Tuning a minibinder against ribosomal protein uL23

A lone tryptophan sits on a strand of bacterial uL23, a protein of the large ribosomal subunit and our target. Its broad ring is the landmark of a site that also offers a leucine, an isoleucine, a tyrosine, several polar side chains and a loop rich in lysine and arginine.

The target sequence is: MKELHEILKEPHITESSSKNMVNPRTGVHQYVFKVGLDATKQEIKNAIESRFGVKVDSVNTLINRGKMKRVRMAVGKKSNWKKAYITLKAGNKIAEFEGV

The starting binder, 80 residues long, is: SEEEEKILLEEYKEDFDEFIEENKDFDINIGGETGPDGKGYQILKENFIEELLYNYDDVDPEIVKRLAEEVFIEMMAKRQ

The two are predicted to dock like this:
Amino acid sequence: MKELHEILKEPHITESSSKNMVNPRTGVHQYVFKVGLDATKQEIKNAIESRFGVKVDSVNTLINRGKMKRVRMAVGKKSNWKKAYITLKAGNKIAEFEGV
Amino acid sequence: SEEEEKILLEEYKEDFDEFIEENKDFDINIGGETGPDGKGYQILKENFIEELLYNYDDVDPEIVKRLAEEVFIEMMAKRQ
């Protein structure tokens, strides 16, 4: 069983994720988190619902691969990381991110 | 230079293929939105650009963004 901090790493706040936090057509909130590479969508959903007391509609994950730079491997290799796009059910929002 | 950009474009095309394969389970039609204006398409594009910025941090970020976006749009159009 994975611990909560092994599933949810941190919020991923970018200009794009802040701009797209609320769908203007539906009013539905979406948040982006860095998550554990081995975290499943169900684990992420459960972790978000437990951590913030909200209802999740869907989770979509993407992996950004770290690659060897065009320099020597020993100095340039970057780690892989995973992010989750978390869409909440209507009427749900995470108050901690209000005003981001 | 123009020569350096040609080399980067070739690399970014390979990066695109690997990116799509790594993320083949991603639902590009999130919320029923399709095409280049769709939310899923934009998310993939932004993530591809972000991945290349992350990996090519020794290249001018404006060049990386421009070339990565160009490659993404071109390669997505070829896939359908």

All structures and binding effects described here come from computation, and none has been measured.

The starting binder meets the target with two helices and adjoining loops. Its first helix lies against the target's Leu62, Ile63 and Arg65, and the loop that follows covers the target's Asn60. From the second helix, Ile43 rests on the target's Tyr85, while Glu50 and Tyr54 meet that tryptophan, Trp81. Each round makes one or two swaps in the current lead, the best design so far, and is judged against it.

Round 1 pairs E11D with D15Y in the binder's first helix, and predicted binding goes down. Glu11 has no stable partner, but Asp15 forms a salt bridge with the target's Lys67, which a neutral tyrosine cannot do. That loss is a plausible cause. However, the variant cannot be placed reliably on the target and neither swap is tested alone, so the explanation is uncertain. Both swaps are dropped.

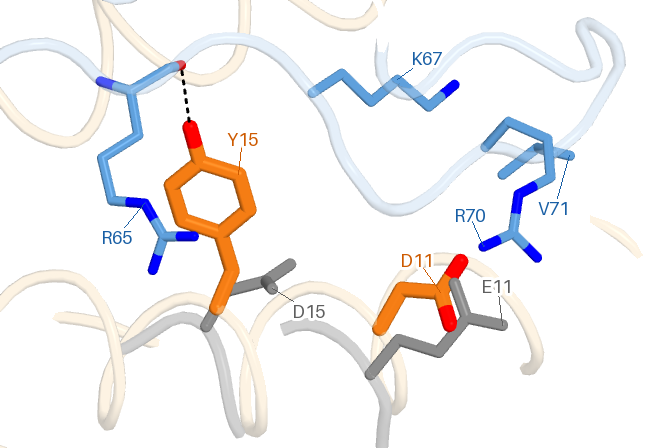
The D15Y and E11D swaps, with old side chains in gray, new ones in orange, and the target's Arg65, Lys67, Arg70 and Val71 in blue. These views use one predicted model apiece and draw its polar contacts as dashes; the discussion ignores those that don't recur across predictions.

Carrying K39P in round 2, the binder is expected to attach about as firmly as before. Lys39, in its second helix, donates a hydrogen bond to the target's Gln30, whereas proline makes no lasting contact. The bond therefore seems to contribute little. The starting design remains the current lead.

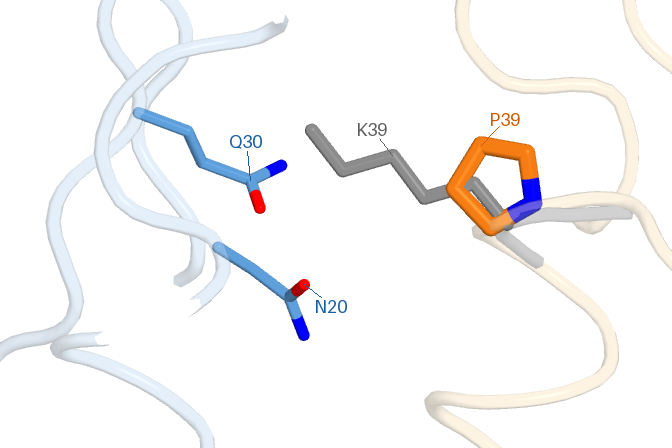
K39P beside the target's Asn20 and Gln30.

In round 3, the E18R variant is predicted to perform on par with the current lead. The first helix gives up a salt bridge from Glu18 to the target's Lys67. The new arginine leans on the target's Arg65, placing positive charge near both basic residues, while the binder's Tyr56 gains a hydrogen bond to Lys67. The added contacts may offset the unfavorable charge. The swap is not kept.

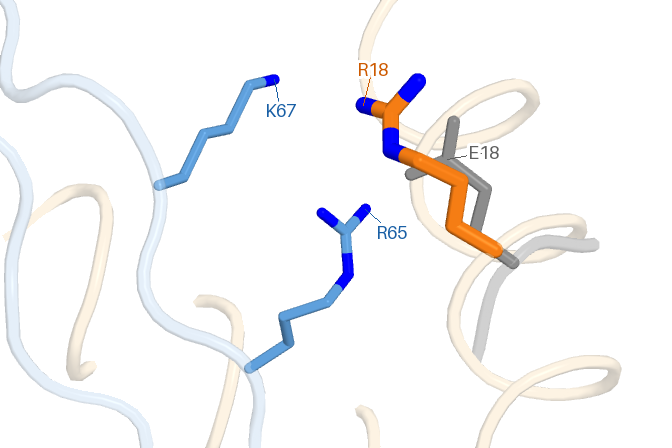
E18R with the target's Arg65 and Lys67.

If the binder takes on K39R, as in round 4, its modelled engagement is preserved. In place of the lysine's bond to the target's Gln30, the longer arginine hydrogen bonds to the target backbone at Asn20 and lies against the target's Asn23. This looks like an even trade of polar contacts, and the current lead stands.

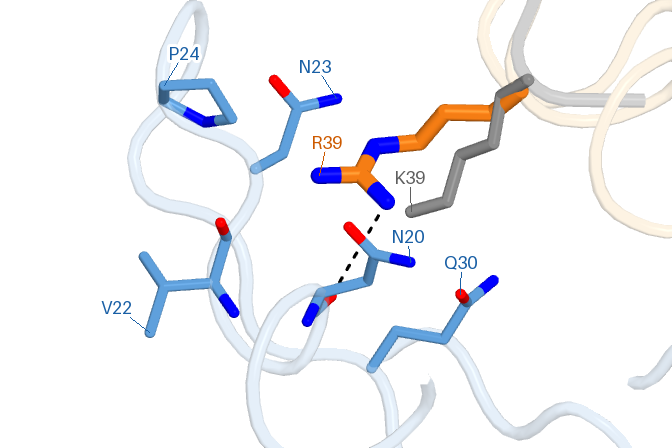
K39R among the target's Asn20, Val22, Asn23, Pro24 and Gln30.

Round 5 tries G31Q, and the computed verdict is beneficial. Gly31, in the loop between the binder's first two helices, only grazes the target's Arg25. Glutamine reaches across to rest on the target's Thr87 and hydrogen bond to its Asn23. The binder's Glu33 also gains a bond to that asparagine, although Lys39 loses its bond to the target's Gln30. A long side chain with an amide tip seems to suit this polar patch. G31Q joins the current lead.

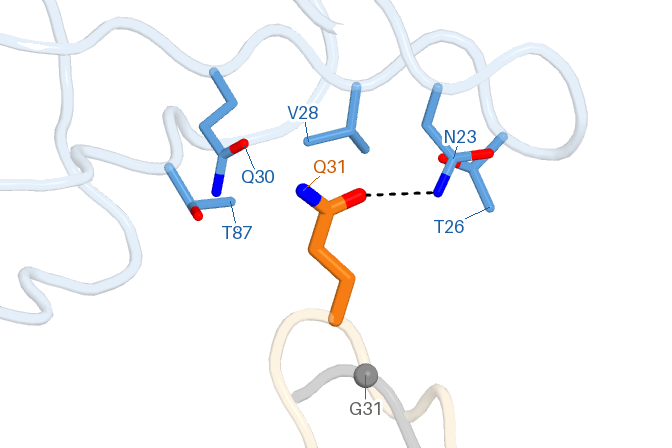
G31Q with the target's Asn23, Thr26, Val28, Gln30 and Thr87.

K6E, in round 6, appears to have no real effect on predicted binding. Neither lysine nor glutamate at this position in the first helix holds a contact with the target. Elsewhere, the binder's Tyr54 slips off the target's Trp81 without evident cost. Lys6 stays.

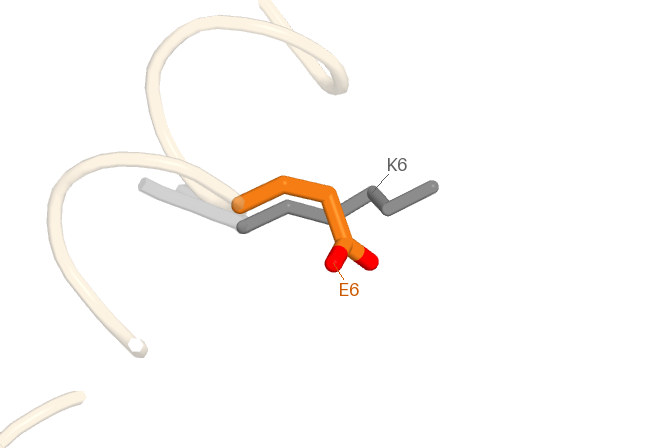
K6E, with no target residue near enough to be drawn.

With E18D in round 7, predicted binding stays put. In the current lead, the binder's Glu18 forms salt bridges with the target's Arg65 and Lys67, and the shorter aspartate keeps only the link to Lys67. Since both shortening this side chain and reversing its charge are tolerated, its salt bridges probably add little. The swap is set aside.

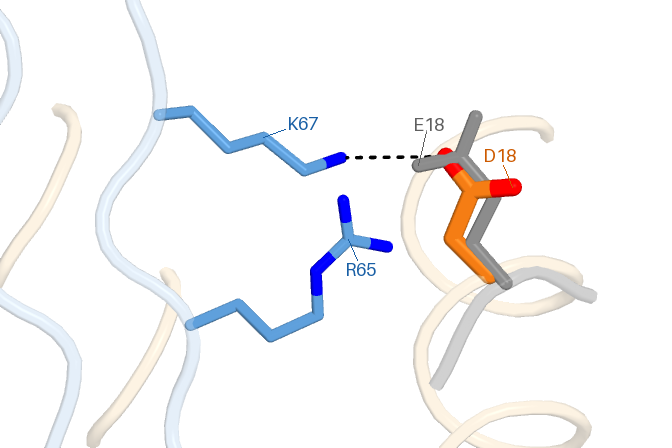
E18D next to the target's Arg65 and Lys67.

Carrying E22T and E51Q in round 8, the binder is predicted to attach more firmly. In the first helix, Thr22 lies against the target's Ile63 and Arg65, just as glutamate does. In the second, Gln51 retains both the contact with the target's Asn64 and the hydrogen bond to its backbone at Arg65. The binder's Tyr56 now meets the target's Arg70, while the backbone of its Asn47 loses a bond to the target's Asn64. These contacts do not readily explain the gain, and neither swap can be credited alone. Both are carried forward.

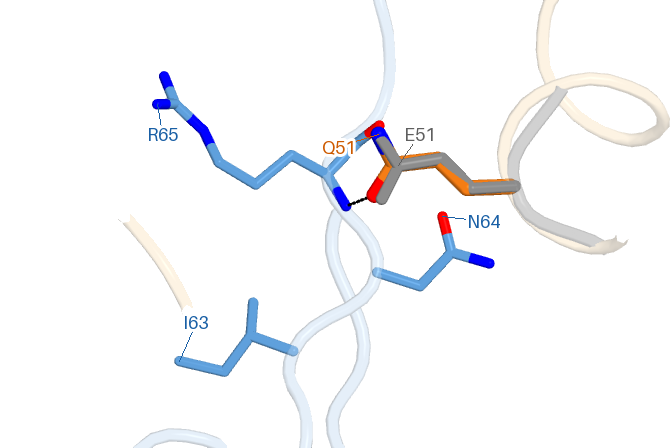
E51Q with the target's Ile63, Asn64 and Arg65.

In round 9, the variant with I30M and K39I outperforms the current lead in the prediction. The flexible methionine takes over the loop isoleucine's contact with the target's Asn60. At binder position 39, lysine by now only brushes the target's Asn20, Asn23 and Gln30, and isoleucine only brushes Gln30. New hydrogen bonds appear elsewhere, from the backbone of the binder's Asp27 to the target's Asn60 and from the binder's Tyr54 to the target's Ser79. The pair may help the binder settle as a whole, and both swaps enter the current lead.

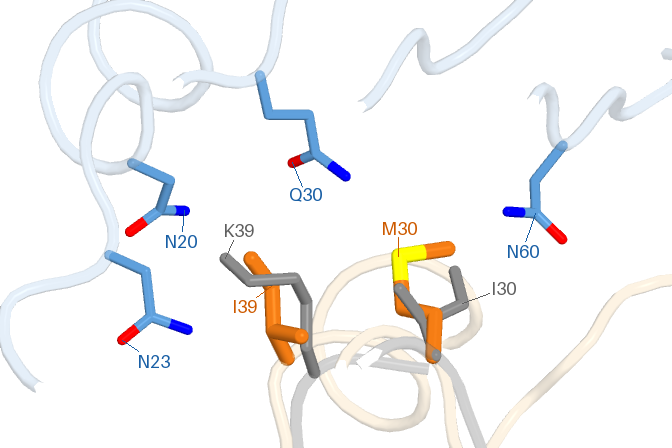
I30M and K39I with the target's Asn20, Asn23, Gln30 and Asn60.

If the binder takes on K13R in round 10, its engagement is expected to be preserved. The swap keeps a positive charge in the first helix, at a position where neither side chain makes a sustained contact with the target. It is not retained.

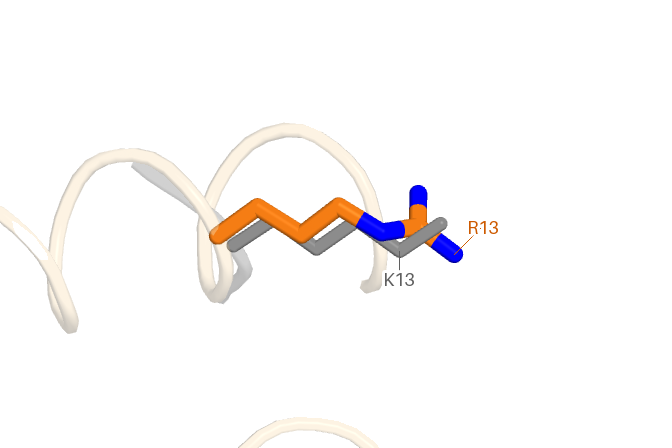
K13R, with no target residue within drawing range.

Round 11 tests Y56W, and the computed verdict is inconsequential. Tyr56, in the loop after the binder's second helix, hydrogen bonds to the target's Lys67. Tryptophan lacks the hydroxyl and finds no stable partner, and the binder's Tyr54 again leaves the target's Trp81. Neither lost contact seems essential. The current lead keeps its tyrosine.

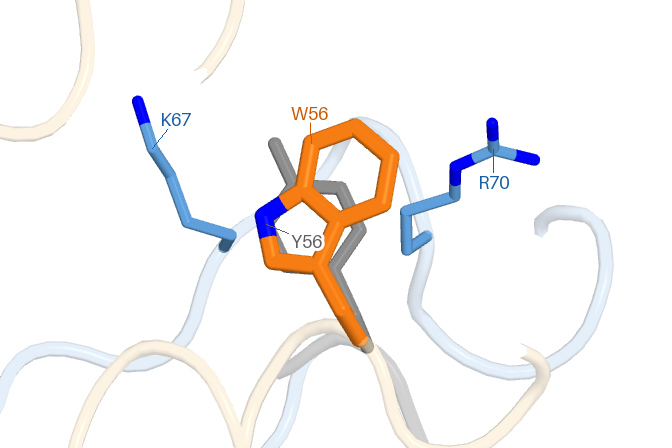
Y56W near the target's Lys67 and Arg70.

Q31L, in round 12, appears to impair predicted binding. Leucine cannot reproduce the glutamine's hydrogen bond to the target's Asn23, and it scarcely reaches the target's Thr87. The binder's Glu33 loses its bond to the same asparagine. Leucine and glutamine are similar in bulk, so the earlier benefit at this position probably depends on the amide and its reach. Gln31 stays.

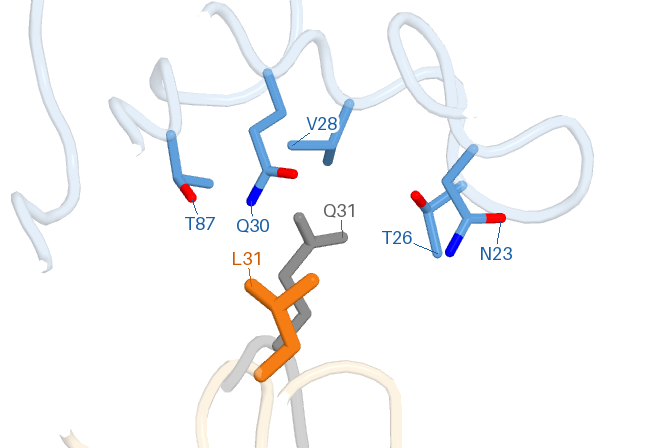
Q31L among the target's Asn23, Thr26, Val28, Gln30 and Thr87.

With N47G in round 13, predicted binding goes up. Asn47, in the binder's second helix, sits against the target's Leu62 and Lys83 and hydrogen bonds to its Lys83 and Tyr85. Glycine only skims the target's Leu62, Asn64 and Lys83. Meanwhile, the binder's Gln31 gains a bond to the target's Gln30, and its Ile39 settles onto the target's Asn20. Removing the side chain may let the surfaces fit together better, or spare the cost of stripping water from an amide. A residue with many contacts is not necessarily a helpful one. N47G joins the current lead.

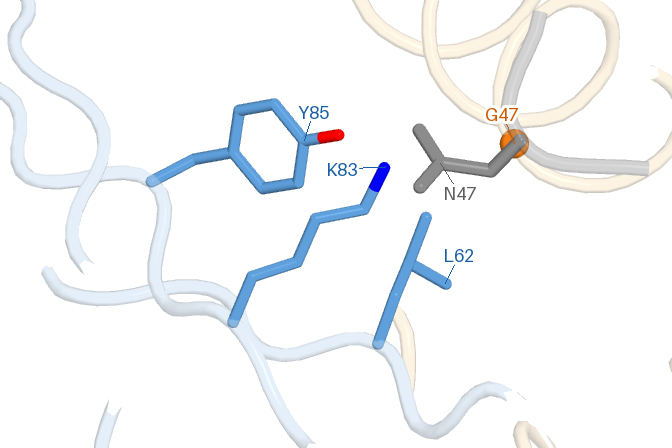
N47G facing the target's Leu62, Lys83 and Tyr85.

Carrying G47Y in round 14, the binder is predicted to attach far less firmly. The tyrosine presses against the target's Leu62, Ile63, Asn64 and Lys83 and hydrogen bonds to the Asn64 backbone. Yet the binder's Ile39 leaves the target's Asn20, and its Glu50 loses a hydrogen bond to the target's His12. The ring may prop the second helix away from the target, which would fit glycine doing better here than either larger residue. Gly47 stays.

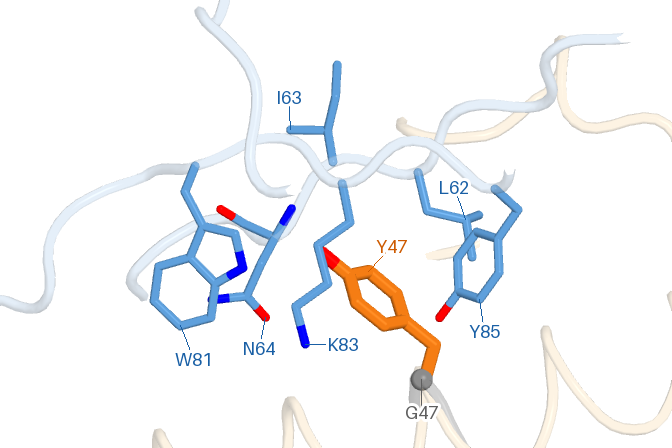
G47Y with the target's Leu62, Ile63, Asn64, Trp81, Lys83 and Tyr85.

In round 15, the D27R variant is computed to perform far worse than the current lead. This loop position keeps its backbone hydrogen bond to the target's Asn60. The binder's Gln31 loses its bond to the target's Gln30, but its Glu18 and Tyr56 gain contacts with the target's Arg65 and Lys67, respectively. The contacts alone do not account for so large a drop. Arginine may be repelled by this generally basic target, or aspartate may help shape the binder's loop. Asp27 is retained.

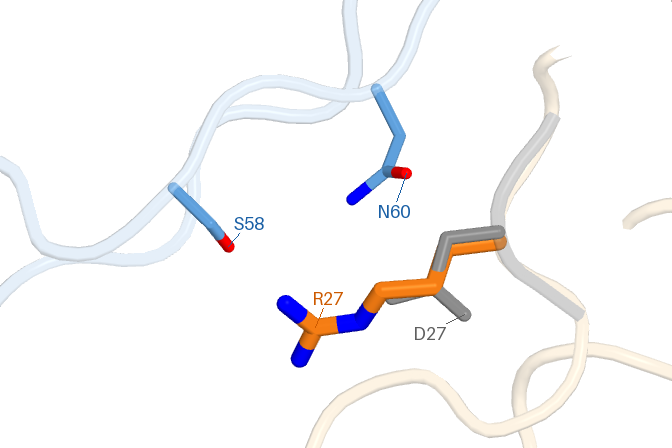
D27R beside the target's Ser58 and Asn60.

If the binder takes on M30F in round 16, its modelled engagement is severely impaired. Methionine rests on the target's Asn60, while phenylalanine spreads over Ser58 and Val59 as well. The binder's Ile39 loses its contact with the target's Asn20. Although it touches more of the target, the rigid ring may disturb the fit in a way that the aliphatic isoleucine and methionine do not. The swap is dropped.

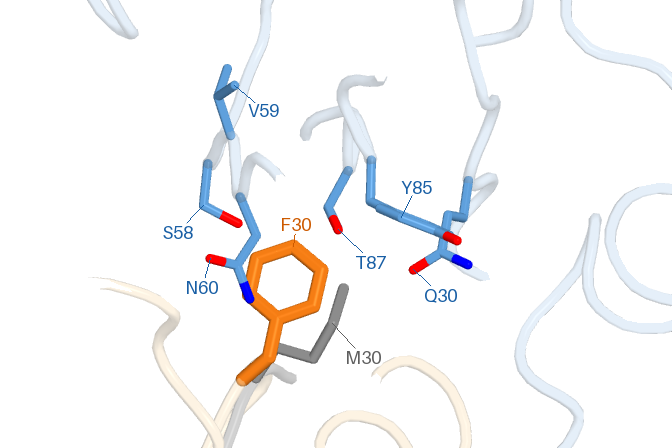
M30F with the target's Gln30, Ser58, Val59, Asn60, Tyr85 and Thr87.

Round 17 combines Q31H with Q51Y, and the computed verdict is detrimental. Histidine stays against the target's Thr87 and hydrogen bonds to it, but gives up the bonds to the target's Asn23 and Gln30. Tyrosine still meets the target's Asn64 but loses the bond to its Arg65 backbone. The binder's Glu33, Ile39 and Glu46 also part from the target's Asn23, Asn20 and Ser16, respectively. A weakened polar network is a likely cause, though the blame cannot be divided between the swaps. Neither is kept.

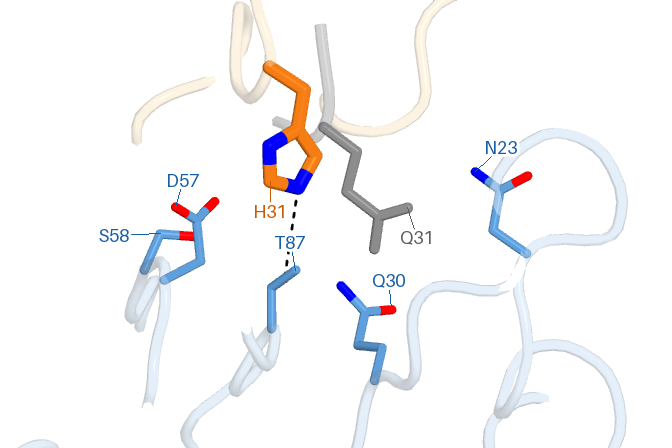
Q31H with the target's Asn23, Gln30, Asp57, Ser58 and Thr87.

The best design overall is the lead from round 13, which carries E22T, I30M, G31Q, K39I, N47G and E51Q. It is predicted to bind far better than the starting design, and its interface is modelled with confidence.

Its sequence is: SEEEEKILLEEYKEDFDEFIETNKDFDINMQGETGPDGIGYQILKEGFIEQLLYNYDDVDPEIVKRLAEEVFIEMMAKRQ

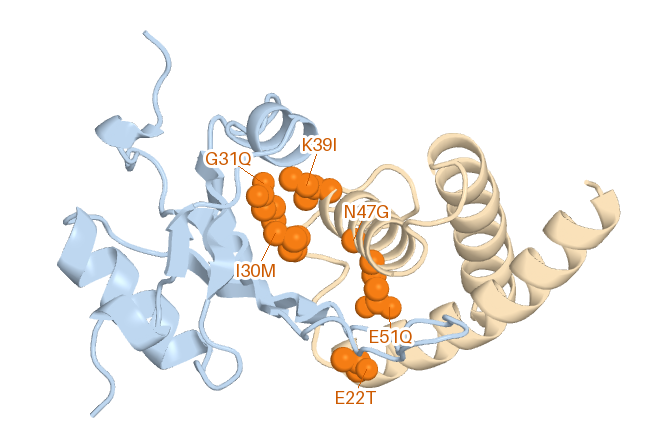
The whole final complex, with the target in pale blue, the binder in pale orange, and side chains that differ from the start as orange spheres.

The predictions favor a binder that covers the target's strands with hydrophobic side chains and surrounds them with polar contacts. The binder's Phe19 and Phe26 cover the target's Leu62, Ile43 meets its Tyr85, and Tyr54 lies against its Lys78 and Trp81. The binder's Asn23, Gln51 and Asn55 offer amides to the target backbone, while its acidic Asp15, Glu33, Glu50 and Asp57 pair with the target's Lys67, Arg25, Lys83 and Lys78, respectively. Most of these positions are never swapped, so their importance is inferred from the modelled structure.

The clearest predicted preferences are for glutamine at binder position 31, where its amide reaches the target's Asn23 and Gln30, for glycine at 47, and for aspartate over arginine at 27. Methionine at 30 is favored together with isoleucine at 39, as is threonine at 22 together with glutamine at 51. Binder positions 6, 13, 18, 39 and 56 tolerate the single swaps tried. The predictions argue most strongly against tyrosine at 47, phenylalanine at 30 and arginine at 27, and they also disfavor leucine at 31, E11D with D15Y, and Q31H with Q51Y. Overall, they favor a close fit and well placed hydrogen bonds over added bulk.